# Nanobody variants against a bacterial DNA polymerase beta-like N-terminal domain-containing protein

The target was a DNA polymerase beta-like N-terminal domain-containing protein from bacteria.

Target sequence: MKNSEIAKVFQDIADLLELKGENLFKIRAYQKAARSIEYLPVEVEQLLAENRLKEVPGVGEAITKKLTELLTTGHLDYYEKLKAEFPERKL

Starting nanobody, numbered sequentially along the chain: QVQLVESGGGLVQAGGSLRLSCAASGFSISNYLMAWYRQAPGKQRELVAAIATDGETDYADFVKGRFTISRGNAKNTVYLQMNSLSVEDTAVYYCATWDMDDLSDGPHYWGQGTQVTVSS

Co-folded model of the target and the binder:
Amino acid sequence: MKNSEIAKVFQDIADLLELKGENLFKIRAYQKAARSIEYLPVEVEQLLAENRLKEVPGVGEAITKKLTELLTTGHLDYYEKLKAEFPERKL
Amino acid sequence: QVQLVESGGGLVQAGGSLRLSCAASGFSISNYLMAWYRQAPGKQRELVAAIATDGETDYADFVKGRFTISRGNAKNTVYLQMNSLSVEDTAVYYCATWDMDDLSDGPHYWGQGTQVTVSS
């Protein structure tokens, strides 16, 4: 999975949280993670294999778990459930 | 060990005011993002207000300047001053917080809630 595709997933999460009216500080955490991943000079999958995801700015424990799920299964349950709350939104 | 206990809810007439308190134990609120959420019957839990460690605040659009979140660090307590209440503000109000440095998940800790009922 390309870094740009992964970054889009996290930016989409930030956008959906904003639509849901979630707190600004949580939204900013996802925006920061998305930007850091987008401009990362190495592949996220490589950092996962080396246990180095937390070196990425804005990637803490929760986002590490989400990246791991997304990259190992091709699916992120949190993202799918969040999208299901806005079924008429086209992503 | 983390515990949040809300108080100050009750029955109030429309146009009235209430001050909610959230007493925290097991941690110092000065180091944590603190928030108030609410849930009305048949609705999803929604943000009311949040306050960051540096004092920056965030309010839901429906607050429209009527509510104020604040910290009483000496009492380890977070407050929600609610003015100009309307029937649409009737809900259970919850205090919430996050694990330090993990704002992308959670809230991780919730109080049991305090009922606010606004009569017309």

All structures and effects on binding were computed, not measured.

## 1. S104D

S104D, in CDR3, was predicted to bind much more weakly than the starting design. Ser104 had rested against target Tyr30 and Ile63, with a hydrogen bond from its backbone to Tyr30. The mutant could not be placed reliably on the target, perhaps because a carboxylate is costly to bury beside these largely nonpolar side chains.

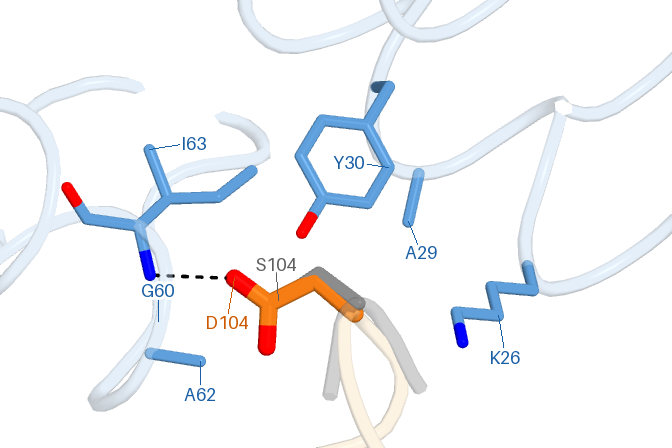
S104D, with the old side chain in gray, the new one in orange and target residues, including Tyr30 and Ile63, in blue. Here and below, any dashes link polar atoms that lie close in one sampled model; the text goes by what most predictions agree on, which may be fewer bonds.

## 2. D105Y

The modelled interface deteriorated sharply with D105Y. Asp105, in CDR3, had lain against Ala62 on a target helix. With tyrosine there, no dependable binding mode emerged, suggesting too little room for an aromatic ring.

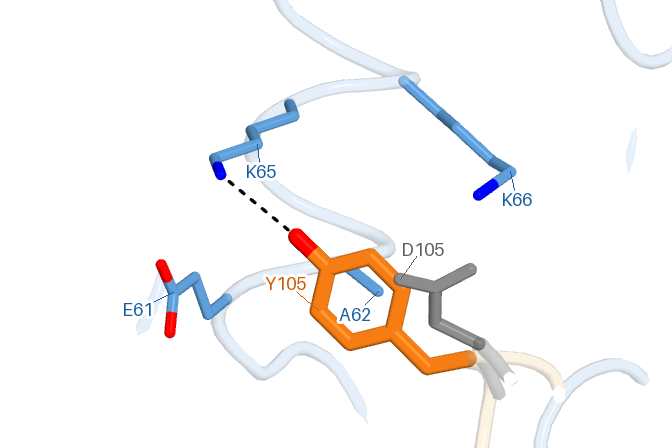
D105Y with target Glu61, Ala62, Lys65 and Lys66.

## 3. A50F+D58M

The CDR2 pair A50F+D58M was predicted to destabilize the complex severely. Ala50 had contacted target Phe25, while Asp58 had touched target Leu24 and hydrogen-bonded to its backbone. The mutant's position on the target was uncertain. Crowding by the new ring and loss of the hydrogen bond were both plausible causes.

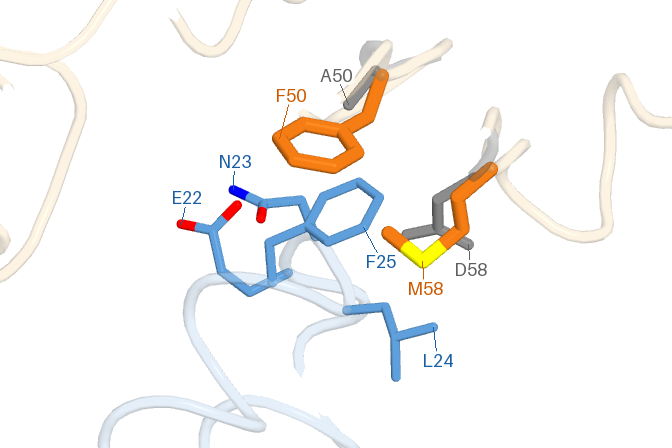
A50F+D58M laid onto the earlier design's pose, with target Glu22, Asn23, Leu24 and Phe25.

## 4. D105W

D105W was expected to bind far more weakly, so the starting nanobody remained the working design. Aspartate had fitted against target Ala62, but tryptophan, like tyrosine, left the nanobody without a credible placement. This reinforced the inference that the site disfavors bulky rings.

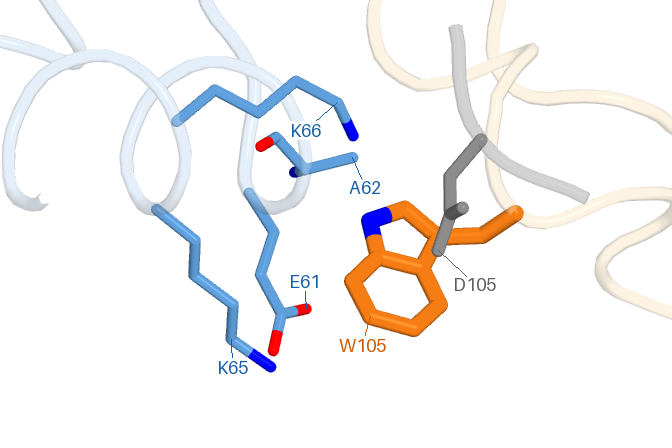
D105W with target Glu61, Ala62, Lys65 and Lys66.

## 5. S104A

S104A was predicted to bind more tightly, and this mutant became the working design. Ala104 kept the backbone hydrogen bond to target Tyr30 and still nestled against Tyr30 and Ile63. With the contacts unchanged, the likely benefit was the removal of a hydroxyl from a mostly nonpolar site, where a methyl group is easier to bury.

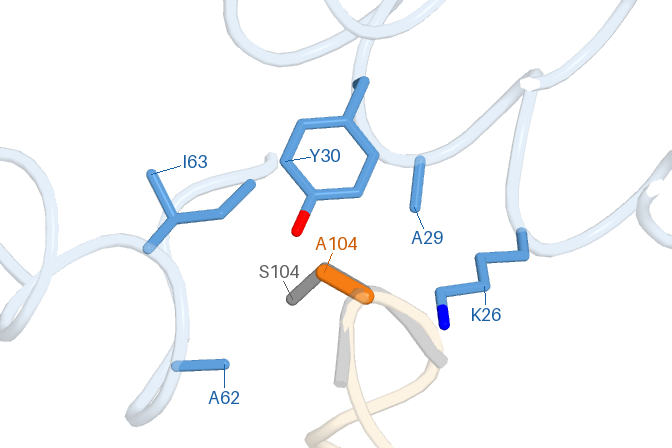
S104A among target Lys26, Ala29, Tyr30, Ala62 and Ile63.

## 6. D58W+A104Y

With D58W+A104Y, the modelled interface deteriorated greatly. Asp58 had hydrogen-bonded to the backbone of target Leu24 and touched Leu24 and Phe25, while Ala104 had sat against target Tyr30 and Ile63. No reliable arrangement of the complex was found. Either aromatic side chain may have been too large, but their effects could not be separated.

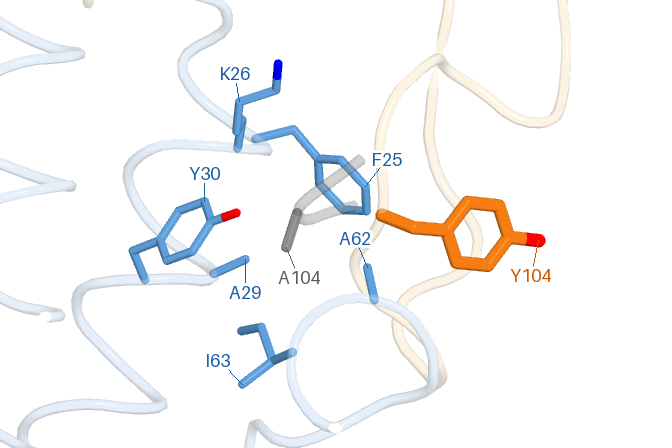
The A104Y substitution with nearby target residues, including Tyr30 and Ile63.

## 7. A52V

A52V, in CDR2, was predicted to bind more weakly and was not kept. Valine met target Phe25 just as alanine had, so the contacts did not explain the loss. Its branched side chain may have fitted less comfortably against the ring.

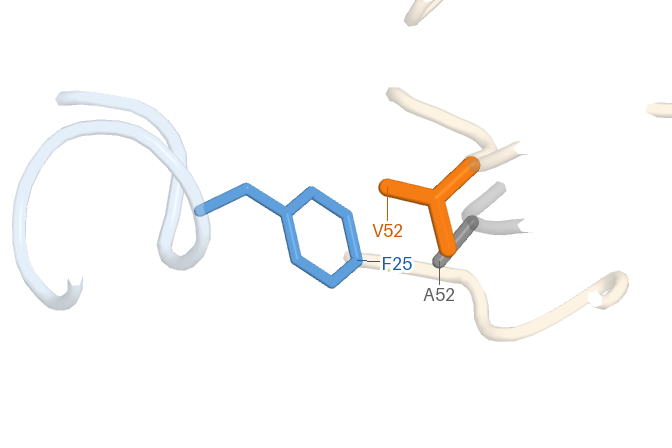
A52V beside target Phe25.

## 8. W98F

W98F left predicted binding essentially unchanged, and the working design stayed as it was. Trp98, in CDR3, had leaned on target Asn23, whereas phenylalanine only grazed Asn23 and Lys26. The closer contact of the larger ring apparently offered little net advantage.

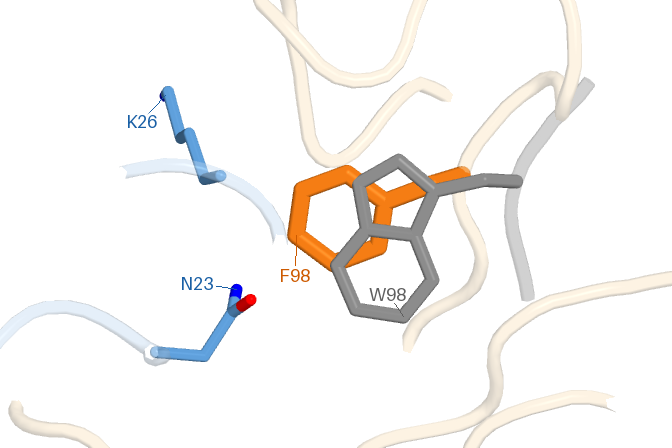
W98F with target Asn23 and Lys26.

## 9. D58P

D58P was predicted to destabilize the complex. Proline still touched target Leu24 and Phe25 but lacked the hydrogen bond to the Leu24 backbone. In the nanobody framework, Tyr37 lost its hydrogen bond to target Glu22, and Leu47 parted from target Asn23. Binder Glu56 also lost contact with Phe25. A new contact between binder Asp102 and target Glu61 did not appear to compensate, and the spread of changes suggested that the nanobody had shifted.

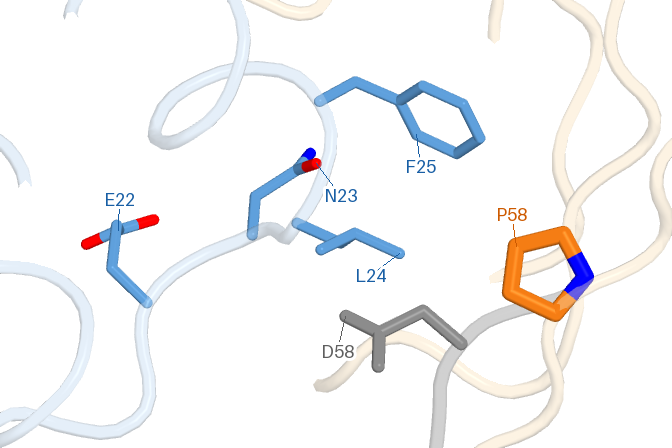
D58P with target Glu22, Asn23, Leu24 and Phe25.

## 10. E56Y

Much weaker binding was predicted for E56Y. Glu56, in CDR2, had lain along target Phe25 and formed a salt bridge with target Arg28. Tyrosine touched both Phe25 and Leu24 but offered no negative charge. The extra packing seemed a poor exchange for the ion pair.

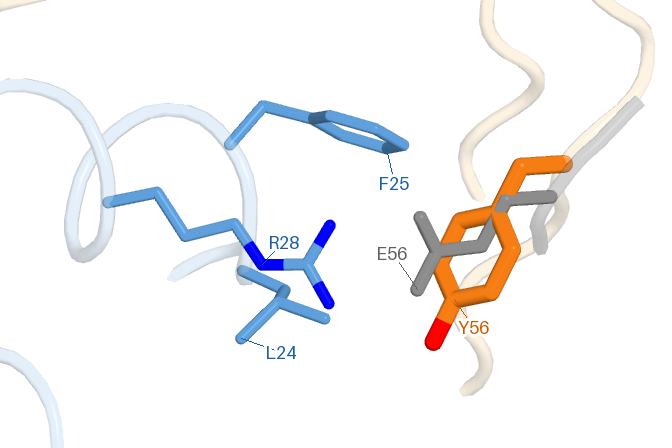
E56Y with target Leu24, Phe25 and Arg28.

## 11. T53S+W98F

T53S+W98F was predicted to stabilize the complex, and both substitutions joined S104A in the working design. Position 53, in CDR2, made no lasting contact with the target as either threonine or serine. Phe98 again replaced firm contact with target Asn23 by a light touch on Asn23 and Lys26. Since W98F alone had been neutral, the gain presumably came from Ser53 or from the combination, though the contacts did not reveal how.

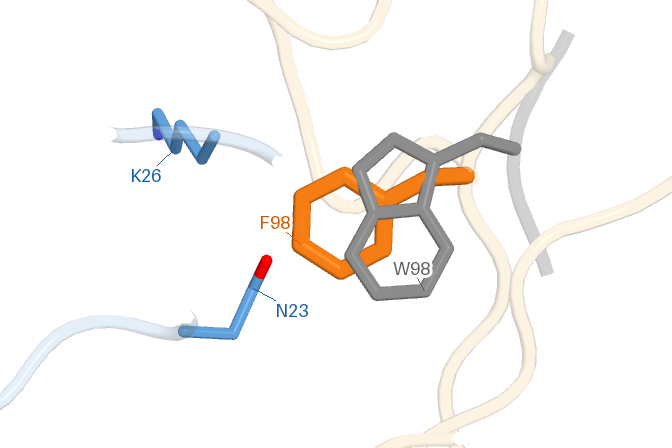
The W98F substitution beside target Asn23 and Lys26.

## 12. E56V

E56V made the modelled interface deteriorate badly. Valine preserved the contact with target Phe25 but gave up the salt bridge to target Arg28. A small hydrophobic residue had now fared as poorly as an aromatic one, pointing to the missing charge as the shared cause.

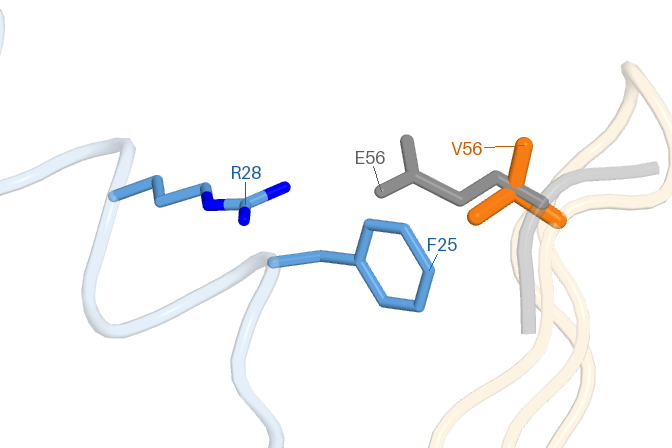
E56V with target Phe25 and Arg28.

## 13. D102S

The CDR3 mutant D102S was expected to bind more weakly. Asp102 had touched target Ala62 and hydrogen-bonded to its backbone, while serine held no persistent contact. Ala62 lies near the start of a helix, where exposed backbone NH groups often suit a carboxylate. Serine, shorter and neutral, probably could not fill that role.

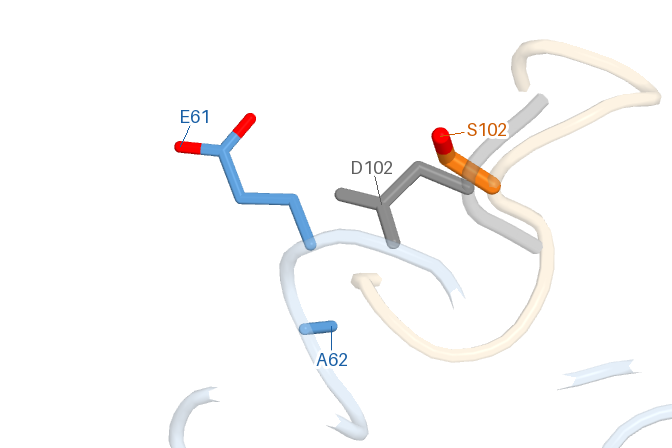
D102S with target Glu61 and Ala62.

## 14. D105A

D105A was predicted to bind much more tightly and was carried into the working design. Where aspartate had pressed against target Ala62, alanine only brushed Ala62 and Lys26, and the backbone of binder Gly106 lost its hydrogen bond to target Lys26. The contacts therefore did not account for the gain. Alanine may have avoided partly burying an unpaired charge, without adding the bulk of tyrosine or tryptophan.

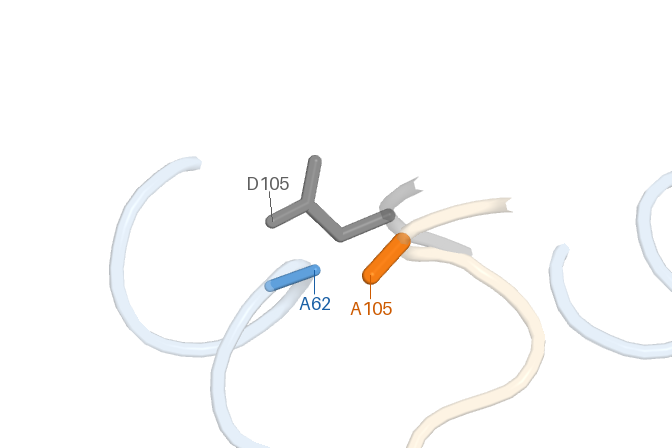
D105A beside target Ala62.

## 15. D58M

On its own, D58M was predicted to destabilize the complex strongly. Methionine lay against target Asn23 and Leu24, but the hydrogen bond to the Leu24 backbone was gone. As with proline, nonpolar contact apparently could not replace that polar anchor.

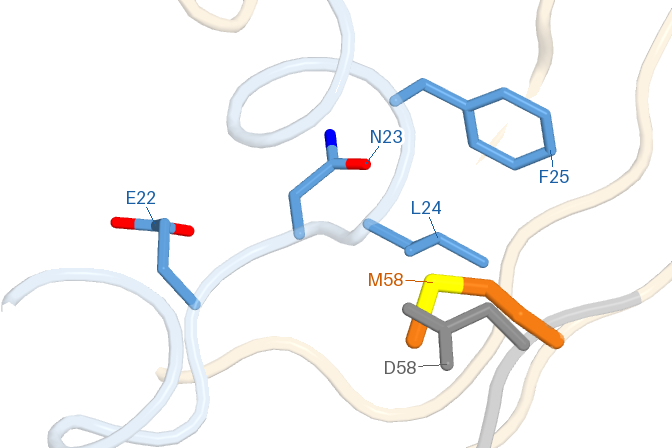
D58M with target Glu22, Asn23, Leu24 and Phe25.

## 16. F98N

The modelled interface deteriorated steeply with F98N. Phe98 had only skimmed target Asn23, and asparagine made no consistent contact. So small a change in contact hardly explained so large a loss. Because tryptophan and phenylalanine were both tolerated, an aromatic ring here may have supported the shape of CDR3.

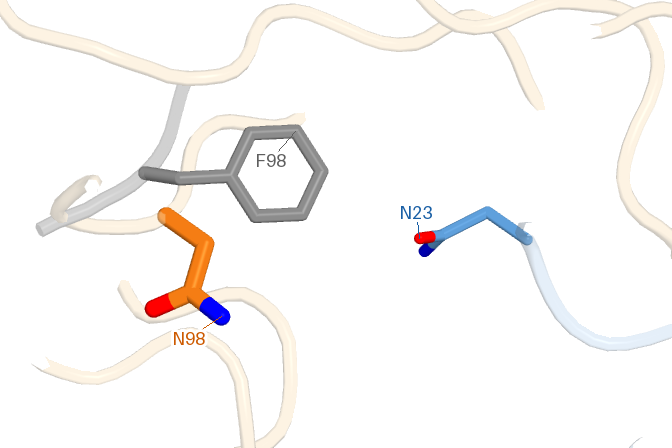
F98N beside target Asn23.

## 17. E56D+L103D

E56D+L103D was predicted to bind far more weakly. Glu56 had touched target Phe25 and paired with Arg28, while Leu103, in CDR3, had made glancing contact with target Phe25, Lys26 and Ala29. The mutant had no trustworthy placement. Asp56 may have been too short for the salt bridge, or Asp103 may have brought charge into a nonpolar spot, but neither was tried alone.

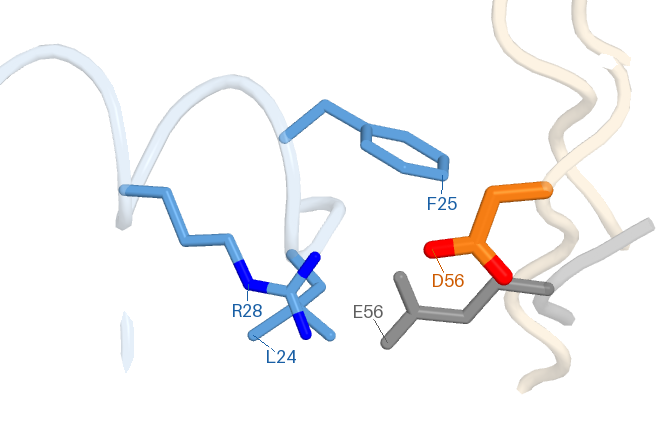
The E56D substitution with target Leu24, Phe25 and Arg28.

## 18. A52V+E56A

A52V+E56A was computed to destabilize the complex greatly and was not kept. Both new side chains still touched target Phe25, and binder Leu103 settled against that ring too, but the salt bridge to target Arg28 disappeared. The result agreed with the earlier losses at both positions, although each substitution's share was unknown.

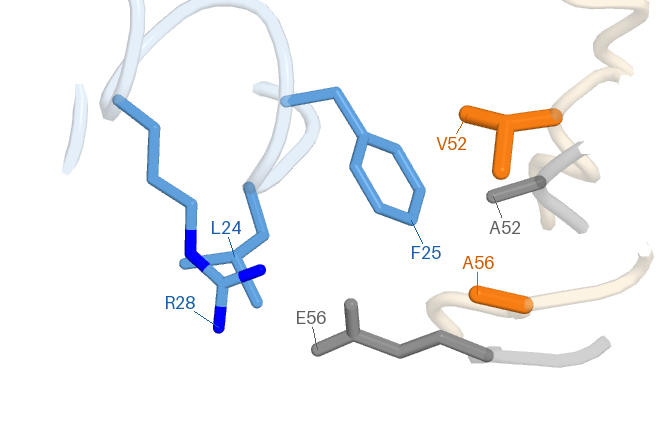
A52V+E56A with target Leu24, Phe25 and Arg28.

## The final design and what the target favored

The best design in the series was the mutant from step 14, carrying T53S+W98F+S104A+D105A. It was predicted to bind much more tightly than the starting nanobody, and its interface was modelled with confidence.

Final sequence: QVQLVESGGGLVQAGGSLRLSCAASGFSISNYLMAWYRQAPGKQRELVAAIASDGETDYADFVKGRFTISRGNAKNTVYLQMNSLSVEDTAVYYCATFDMDDLAAGPHYWGQGTQVTVSS

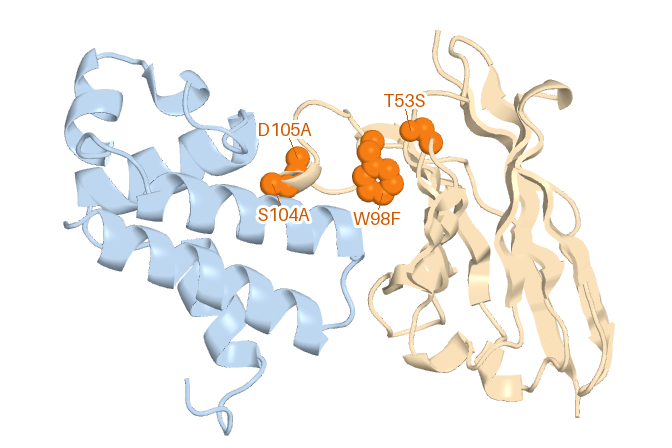
The final complex, with the target in pale blue, the nanobody in pale orange and the side chains that differ from the start as orange spheres.

The predictions favored a nonpolar cradle for target Phe25, formed by binder Leu33, Ala50 and Ala52, with alanine preferred over valine at 52. Polar anchors surrounded it: Glu56 paired with target Arg28, Asp58 hydrogen-bonded to the backbone of target Leu24, and Tyr37 hydrogen-bonded to target Glu22 and Asn23. Binder Leu47 also rested against Asn23. Every mutant that replaced Glu56 or Asp58 was predicted to bind more weakly, even when it added nonpolar contact.

In CDR3, the models favored an aromatic residue at 98, aspartate at 102 to engage the backbone of target Glu61 and Ala62 despite the nearby charge of Glu61, and alanine at 104 against target Tyr30 and Ile63. Alanine was also preferred at 105. The choices to avoid, according to these predictions, were aspartate or bulky rings at 104 and 105 (though a ring at 104 was tried only in a pair), a small polar residue at 98, and giving up the acidic anchors at 56, 58 and 102.